# An antibody Fv against plant ATG12B

The surface this binder covers on ATG12B, a ubiquitin-like protein from Streptophyta, takes in a helix, a neighbouring strand and the loops around them. It mixes aromatic, polar and charged side chains.

Target sequence: MATESPNSVQKIVVHLRATGGAPILKQSKFKVSGSDKFANVIDFLRRQLHSDSLFVYVNSAFSPNPDESVIDLYNNFGFDGKLVVNYACSMAWG

Starting binder: VH: EVQLVESGGGLVQPGGSLRLSCAASGFTINKYDMHWVRQAPGKGLEWVASIYAYYEYTSYADSVKGRFTISADTSKNTAYLQMNSLRAEDTAVYYCARDRGTALDYWGQGTLVTVSS VL: DIQMTQSPSSLSASVGDRVTITCRASQSIKNILAWYQQKPGKAPKLLIYSASSLQSGVPSRFSGSRSGTDFTLTISSLQPEDFATYYCQQNYRSPYTFGQGTKVEIK

Predicted complex (target, then binder):
Amino acid sequence: MATESPNSVQKIVVHLRATGGAPILKQSKFKVSGSDKFANVIDFLRRQLHSDSLFVYVNSAFSPNPDESVIDLYNNFGFDGKLVVNYACSMAWG
Amino acid sequence: EVQLVESGGGLVQPGGSLRLSCAASGFTINKYDMHWVRQAPGKGLEWVASIYAYYEYTSYADSVKGRFTISADTSKNTAYLQMNSLRAEDTAVYYCARDRGTALDYWGQGTLVTVSS
Amino acid sequence: DIQMTQSPSSLSASVGDRVTITCRASQSIKNILAWYQQKPGKAPKLLIYSASSLQSGVPSRFSGSRSGTDFTLTISSLQPEDFATYYCQQNYRSPYTFGQGTKVEIK
């Protein structure tokens, strides 16, 4: 039986990790409501970085849908109360 | 109508503490960065601290780091600056300001903090 | 930290003069630079954001420009109400530093 976790007021620690030479934020960990859409984290990043080019992903390669809730992302990709989110301001050329 | 009103300034001895408040009206502080900027008598503007209230994301000038704490209470639509271990060089008018994303578009009228023996 | 070097520190001018104030950033801040006007006993007032965008309600005689890390505020024809101190600020990266200010006085 697939059990869908309900959206929750649980706070998730989001750990933002700069990659590809992106600027390092003065504070890399902060609490986000699990019921927030991931778009809220993306918008926060754009505001703090002043960058139109922003690439955000979990686990090496997955770019989450902005409409997905933070708690759903945590349940799929998080551990120990923490969701690690990588960001870059430019894609690396391969 | 956007308004910011600072309060809590006054005379304090070196080593003392004060808590400044910045009450906002006409907008909600949730999705803005709020800043404290100070100006010593006869001197220029010096940025002190900022907070993105919704995530409590904070940053500080080196001159106040470890002594000052910026915070926000979104239910009261108010930002705060807790100032501890005050020094004579902290004497200034303290302004709060709203960050539109690239600039501080609304400022309060300021509150004077005087640190003197 | 990004340092903002503002010049001149003061100037005297007559009504009708063209006034130019400059700021130089110690590293790239893209166009994330603001100009403020401050009159004695008053809070600063935003004039220009994003280097060249005029804030609502600010007269069109004020303009801003950018060349690399050099930024310029121009008042095309100085008016009596323009005698004030002007500051630049980068809002690109914390700490969000100001220039030292330029006092514009009547000649």

All structures and binding outcomes here are predictions, with no experiment behind them. Residues marked heavy or light belong to the binder and are numbered sequentially along each chain, not by an antibody scheme. Each design is built on and compared with the baseline, the best design up to that point.

## CDR-H2 along the helix and strand

Q: Would you expect heavy T58F to destabilise the complex?

A: No, predicted stability stays about the same, and the baseline stands. In CDR-H2, threonine hydrogen-bonds to target Q27 through both backbone and side chain. Phenylalanine keeps only the backbone bond, so the hydroxyl seems dispensable.

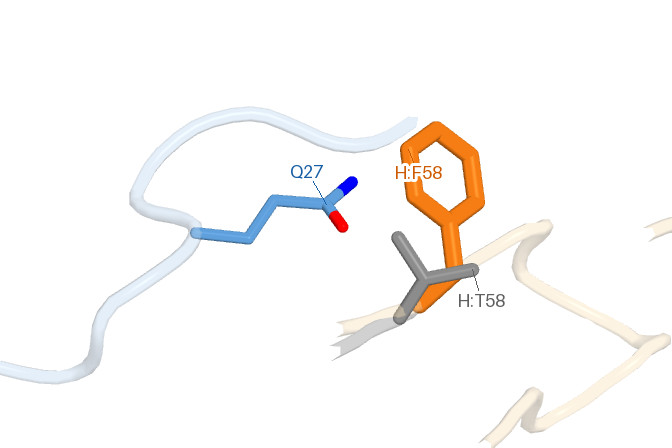
Heavy T58F beside target Q27, with the old side chain gray, the new one orange and target residues blue. Throughout, dashed lines are the polar contacts of just the one model drawn; only those that persist from model to model count as bonds in the text.

Q: Heavy Y52F would impair recognition of the target. True?

A: Not true; predicted recognition holds steady, and the baseline is kept. Both rings pack against F44 and R47 on the target helix, which suggests that the ring does the work in this design.

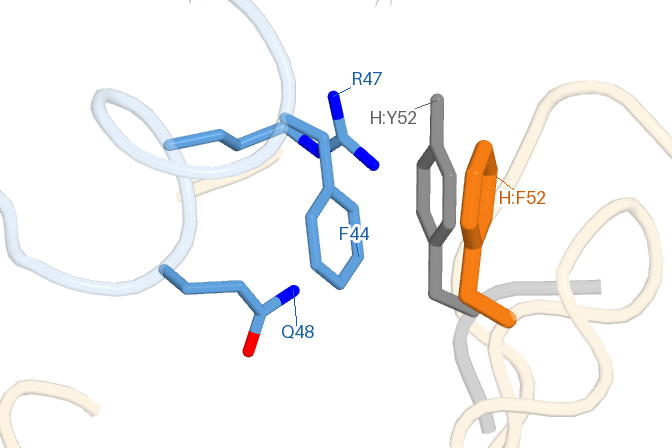
Heavy Y52F with target F44, R47 and Q48.

Q: Does heavy Y55D strengthen the binder's hold?

A: No, predicted binding is far weaker, and tyrosine stays. It lies against target F30, V32 and F44 and hydrogen-bonds to D36. With aspartate, the binder cannot be placed reliably. A short, charged side chain probably covers this hydrophobic patch poorly, and may also repel D36.

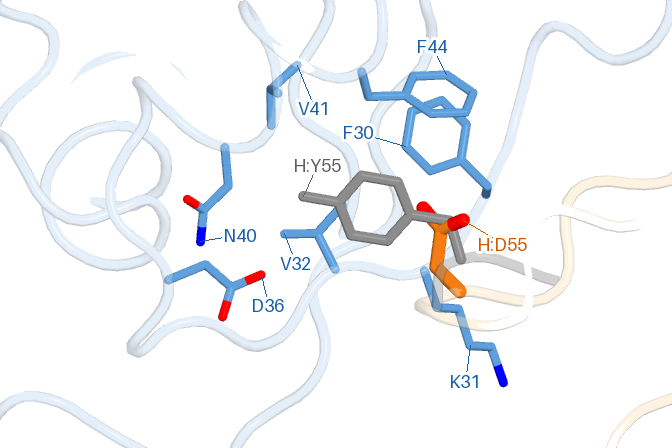
Heavy Y55D laid onto the earlier pose, with target F30, V32, D36 and F44 among the residues drawn.

## CDR-H1 and CDR-H2

Q: Would you expect heavy D33Q to destabilise the complex?

A: No, the complex is predicted to be more stable, and this becomes the baseline. The CDR-H1 residue trades a salt bridge with target R47 for a hydrogen bond to Q48. Heavy Y52 now hydrogen-bonds to R47, heavy Y55 pairs backbone to backbone with target K31, and heavy E56 packs against K31.

Heavy T58 loses its side-chain bond to target Q27, and light R93 its bond to the target L49 backbone. The longer, neutral glutamine may let CDR-H2 settle better against the strand.

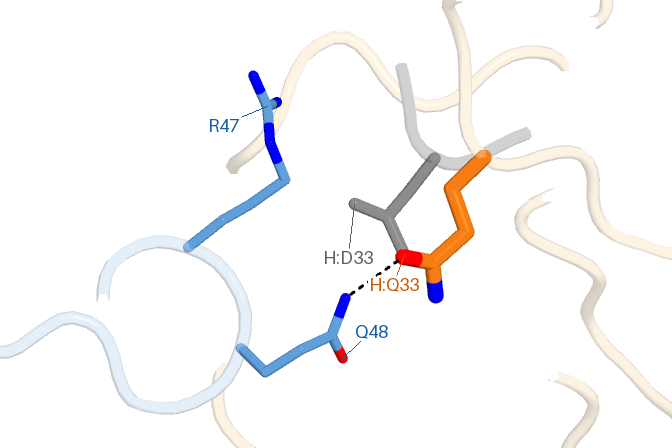
Heavy D33Q with target R47 and Q48.

Q: Heavy S59N would impair recognition. True?

A: Not true; predicted recognition improves, and the replacement is carried forward. Serine at this CDR-H2 position only grazes target Q27, while asparagine grazes K26 as well. Such faint contacts do not explain the gain.

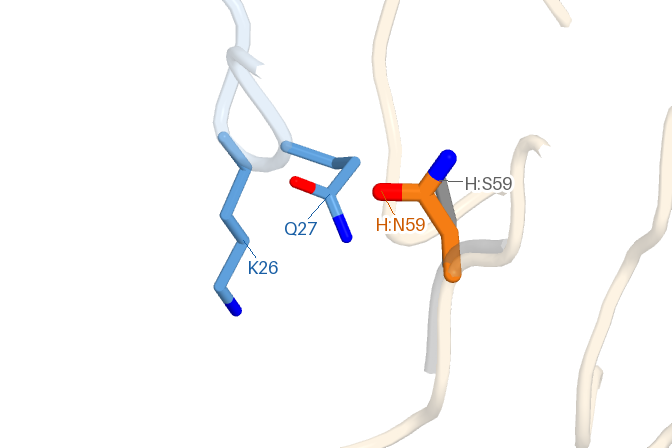
Heavy S59N with target K26 and Q27.

Q: Does heavy Y55Q strengthen the binder's hold?

A: No, predicted binding falls sharply, and the baseline is unchanged. Tyrosine covers target F30, V32 and F44 while its backbone bonds to K31. Glutamine yields no dependable model of the complex. Since it is neutral, the missing ring seems a better explanation than charge alone for both results here.

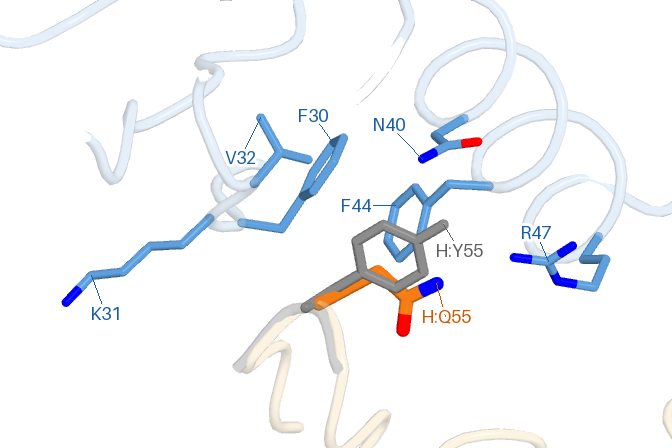
Heavy Y55Q laid onto the earlier pose, with target residues including F30, K31, V32 and F44.

Q: Would you expect heavy Q33H to destabilise the complex?

A: Yes, predicted stability drops, so glutamine remains. Histidine keeps the hydrogen bond to target Q48, and heavy Y55 regains one to target D36, but heavy E56 no longer packs against target K31. The stiffer ring may shift CDR-H2; bonding to Q48 is apparently not enough.

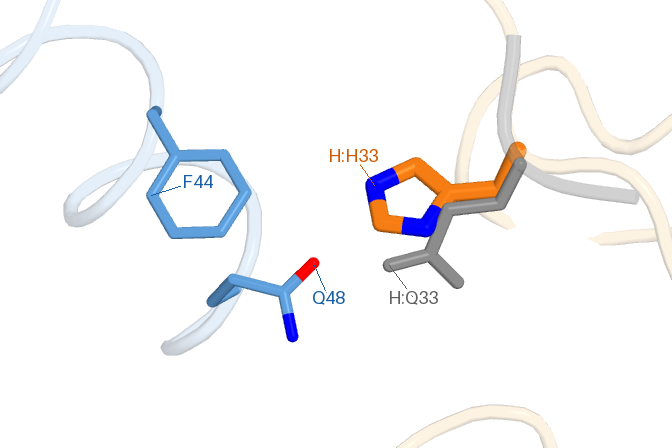
Heavy Q33H with target F44 and Q48.

## Around target H50

Q: Light K30G would impair recognition. True?

A: Not true; predicted recognition is about the same, and the baseline stands. This CDR-L1 lysine hydrogen-bonds to the backbone of target H50, whereas glycine makes no lasting contact. A bond from a long, flexible side chain may be worth little here.

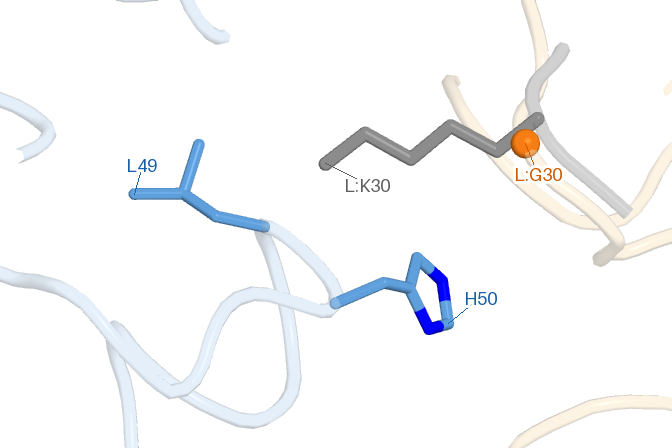
Light K30G with target L49 and H50.

Q: Does heavy G101S + light N91Y strengthen the binder's hold?

A: No, predicted binding stays roughly where it is, and neither replacement is kept. In CDR-H3, glycine brushes target H50 and serine brushes R47 instead. In CDR-L3, tyrosine retains asparagine's backbone bond to H50 and adds packing against it. Meanwhile heavy Q33 loses its bond to target Q48, so gains and losses may cancel.

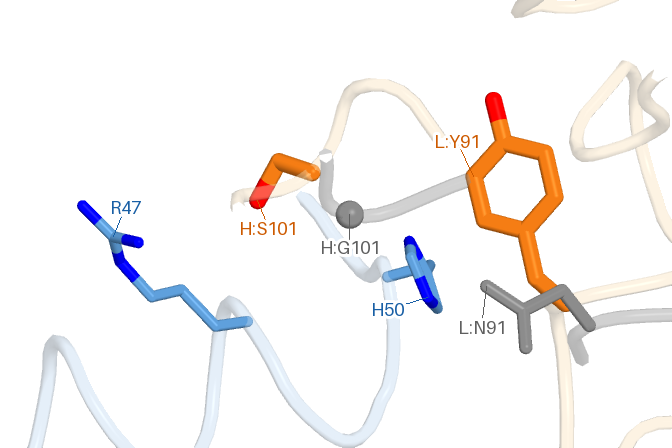
Heavy G101S + light N91Y with target R47 and H50.

## The target's Q27 loop and CDR-L3

Q: Would you expect heavy N59Y to destabilise the complex?

A: Yes, the predicted loss of stability is large, and asparagine stays. It sits lightly against target K26 and Q27, while tyrosine leaves the binder without a reliable position. As serine and asparagine are both accommodated, a bulky ring probably crowds this loop.

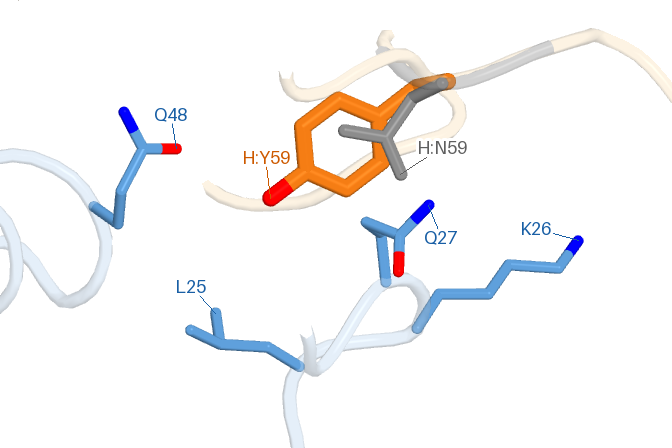
Heavy N59Y laid onto the earlier pose, with target L25, K26, Q27 and Q48.

Q: Heavy Y57G + light Y92T would impair recognition. True?

A: True, predicted recognition is severely impaired, and both tyrosines stay. Heavy Y57 hydrogen-bonds to the target Q27 backbone and nestles among Q27, K29, F30, F44 and Q48. Light Y92 rests against target H50. Without them, no credible pose emerges. Losing the broad packing of heavy Y57 is a plausible cause, but neither replacement is tried alone.

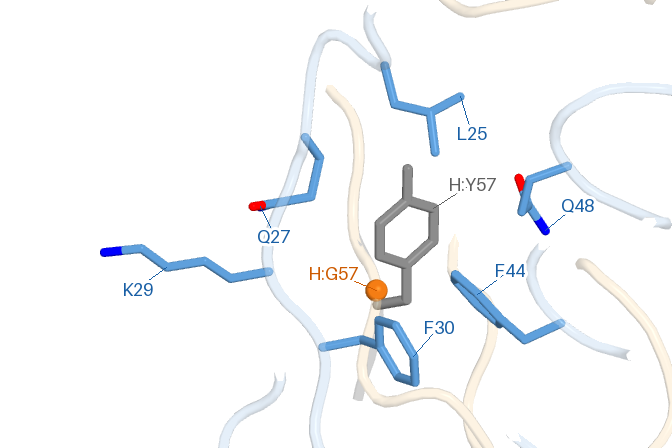
The heavy Y57G replacement laid onto the earlier pose, with target residues including Q27, F30, F44 and Q48.

Q: Does heavy T58F + light R93L strengthen the binder's hold?

A: Yes, predicted binding is stronger, and the pair enters the baseline. Heavy F58 keeps the backbone bond to target Q27. In CDR-L3, arginine only skims target I24, whereas leucine packs against P23, a suitably nonpolar partner. Light K30 also gains a hydrogen bond to the target L49 backbone.

Heavy T58F alone made little difference on an earlier baseline. That hints at the leucine, although its separate effect is untested.

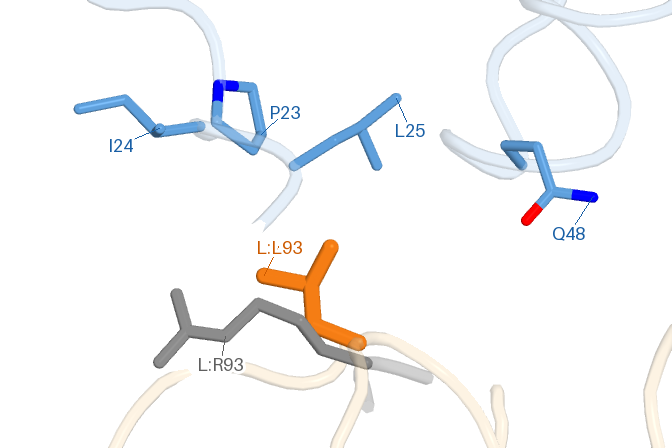
The light R93L replacement with target P23, I24, L25 and Q48.

## Across CDR-H2 and CDR-H3

Q: Would you expect heavy Y55K to destabilise the complex?

A: Yes, predicted stability falls steeply, and the baseline is retained. Tyrosine packs against target F30 and F44 and pairs with the K31 backbone; lysine gives no trustworthy pose. Acidic, neutral and basic polar side chains all fare badly here, probably because none replaces the ring's broad nonpolar face.

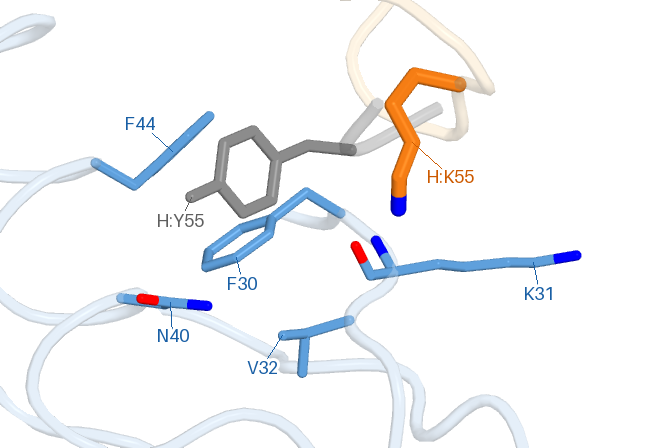
Heavy Y55K laid onto the earlier pose, with target F30, K31, V32, N40 and F44.

Q: Heavy Y54L + heavy G101R would impair recognition. True?

A: Not true; predicted recognition holds level, and the pair is not adopted. The CDR-H2 tyrosine packs against and hydrogen-bonds to target D36, while leucine only brushes K31. In CDR-H3, glycine grazes target H50, and arginine grazes R46, R47 and H50. The D36 contact looks expendable, unless the arginine masks its loss.

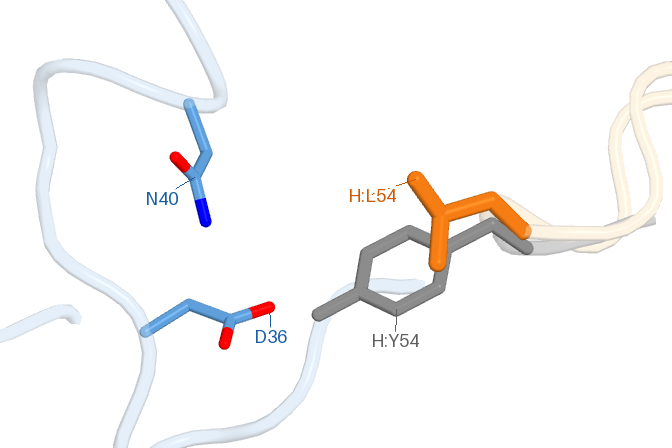
The heavy Y54L replacement with target D36 and N40.

Q: Does heavy F58L strengthen the binder's hold?

A: No, predicted binding is essentially unchanged, and phenylalanine stays. Leucine makes the same backbone bond to target Q27. Threonine does too, so this position seems to contribute mainly through its main chain.

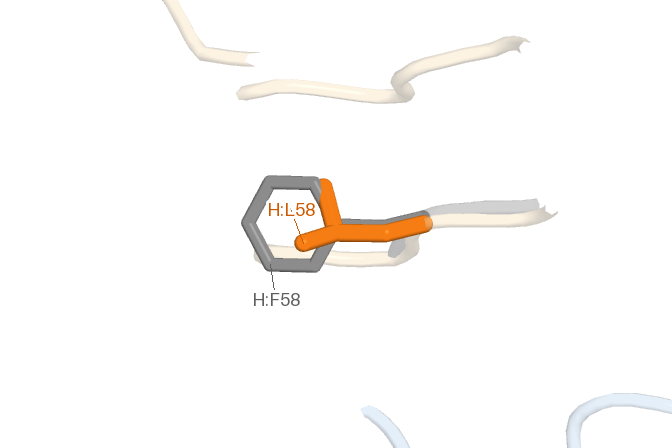
Heavy F58L, with no target residue close enough to be drawn.

## The whole interface

The best design overall carries heavy D33Q + heavy T58F + heavy S59N + light R93L. It is predicted to bind far better than the starting binder, and its interface is modelled with confidence.

Final binder: VH: EVQLVESGGGLVQPGGSLRLSCAASGFTINKYQMHWVRQAPGKGLEWVASIYAYYEYFNYADSVKGRFTISADTSKNTAYLQMNSLRAEDTAVYYCARDRGTALDYWGQGTLVTVSS VL: DIQMTQSPSSLSASVGDRVTITCRASQSIKNILAWYQQKPGKAPKLLIYSASSLQSGVPSRFSGSRSGTDFTLTISSLQPEDFATYYCQQNYLSPYTFGQGTKVEIK

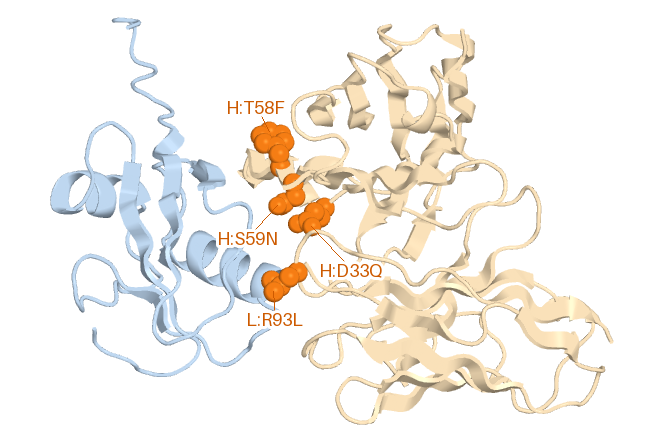
The final complex, with the target pale blue, the binder pale orange and side chains that differ from the start as orange spheres.

The predictions favor aromatic cover over target F30 and F44. Heavy Y55 has the clearest support, though no other aromatic residue is tried there. Heavy Y57 packs broadly alongside it, and heavy 52 accepted either tyrosine or phenylalanine on the starting design.

Around this core, they favor glutamine at heavy 33, facing target Q48, and a small amide at heavy 59, beside K26 and Q27. Nonpolar leucine at light 93 appears to suit target P23. Heavy 58 and light 30 are tolerant, and heavy 54 and 101 may be too.

Light I32, N91 and Y92 gather around target H50. Heavy E56 forms salt bridges with target K11 and K31, and the framework residues heavy D62 and light D1 with K26, although no design tests these pairings.

The changes the predictions disfavor are a polar, nonaromatic side chain at heavy 55, a bulky ring at heavy 59, aspartate or histidine in place of heavy Q33, and the joint loss of the rings at heavy 57 and light 92.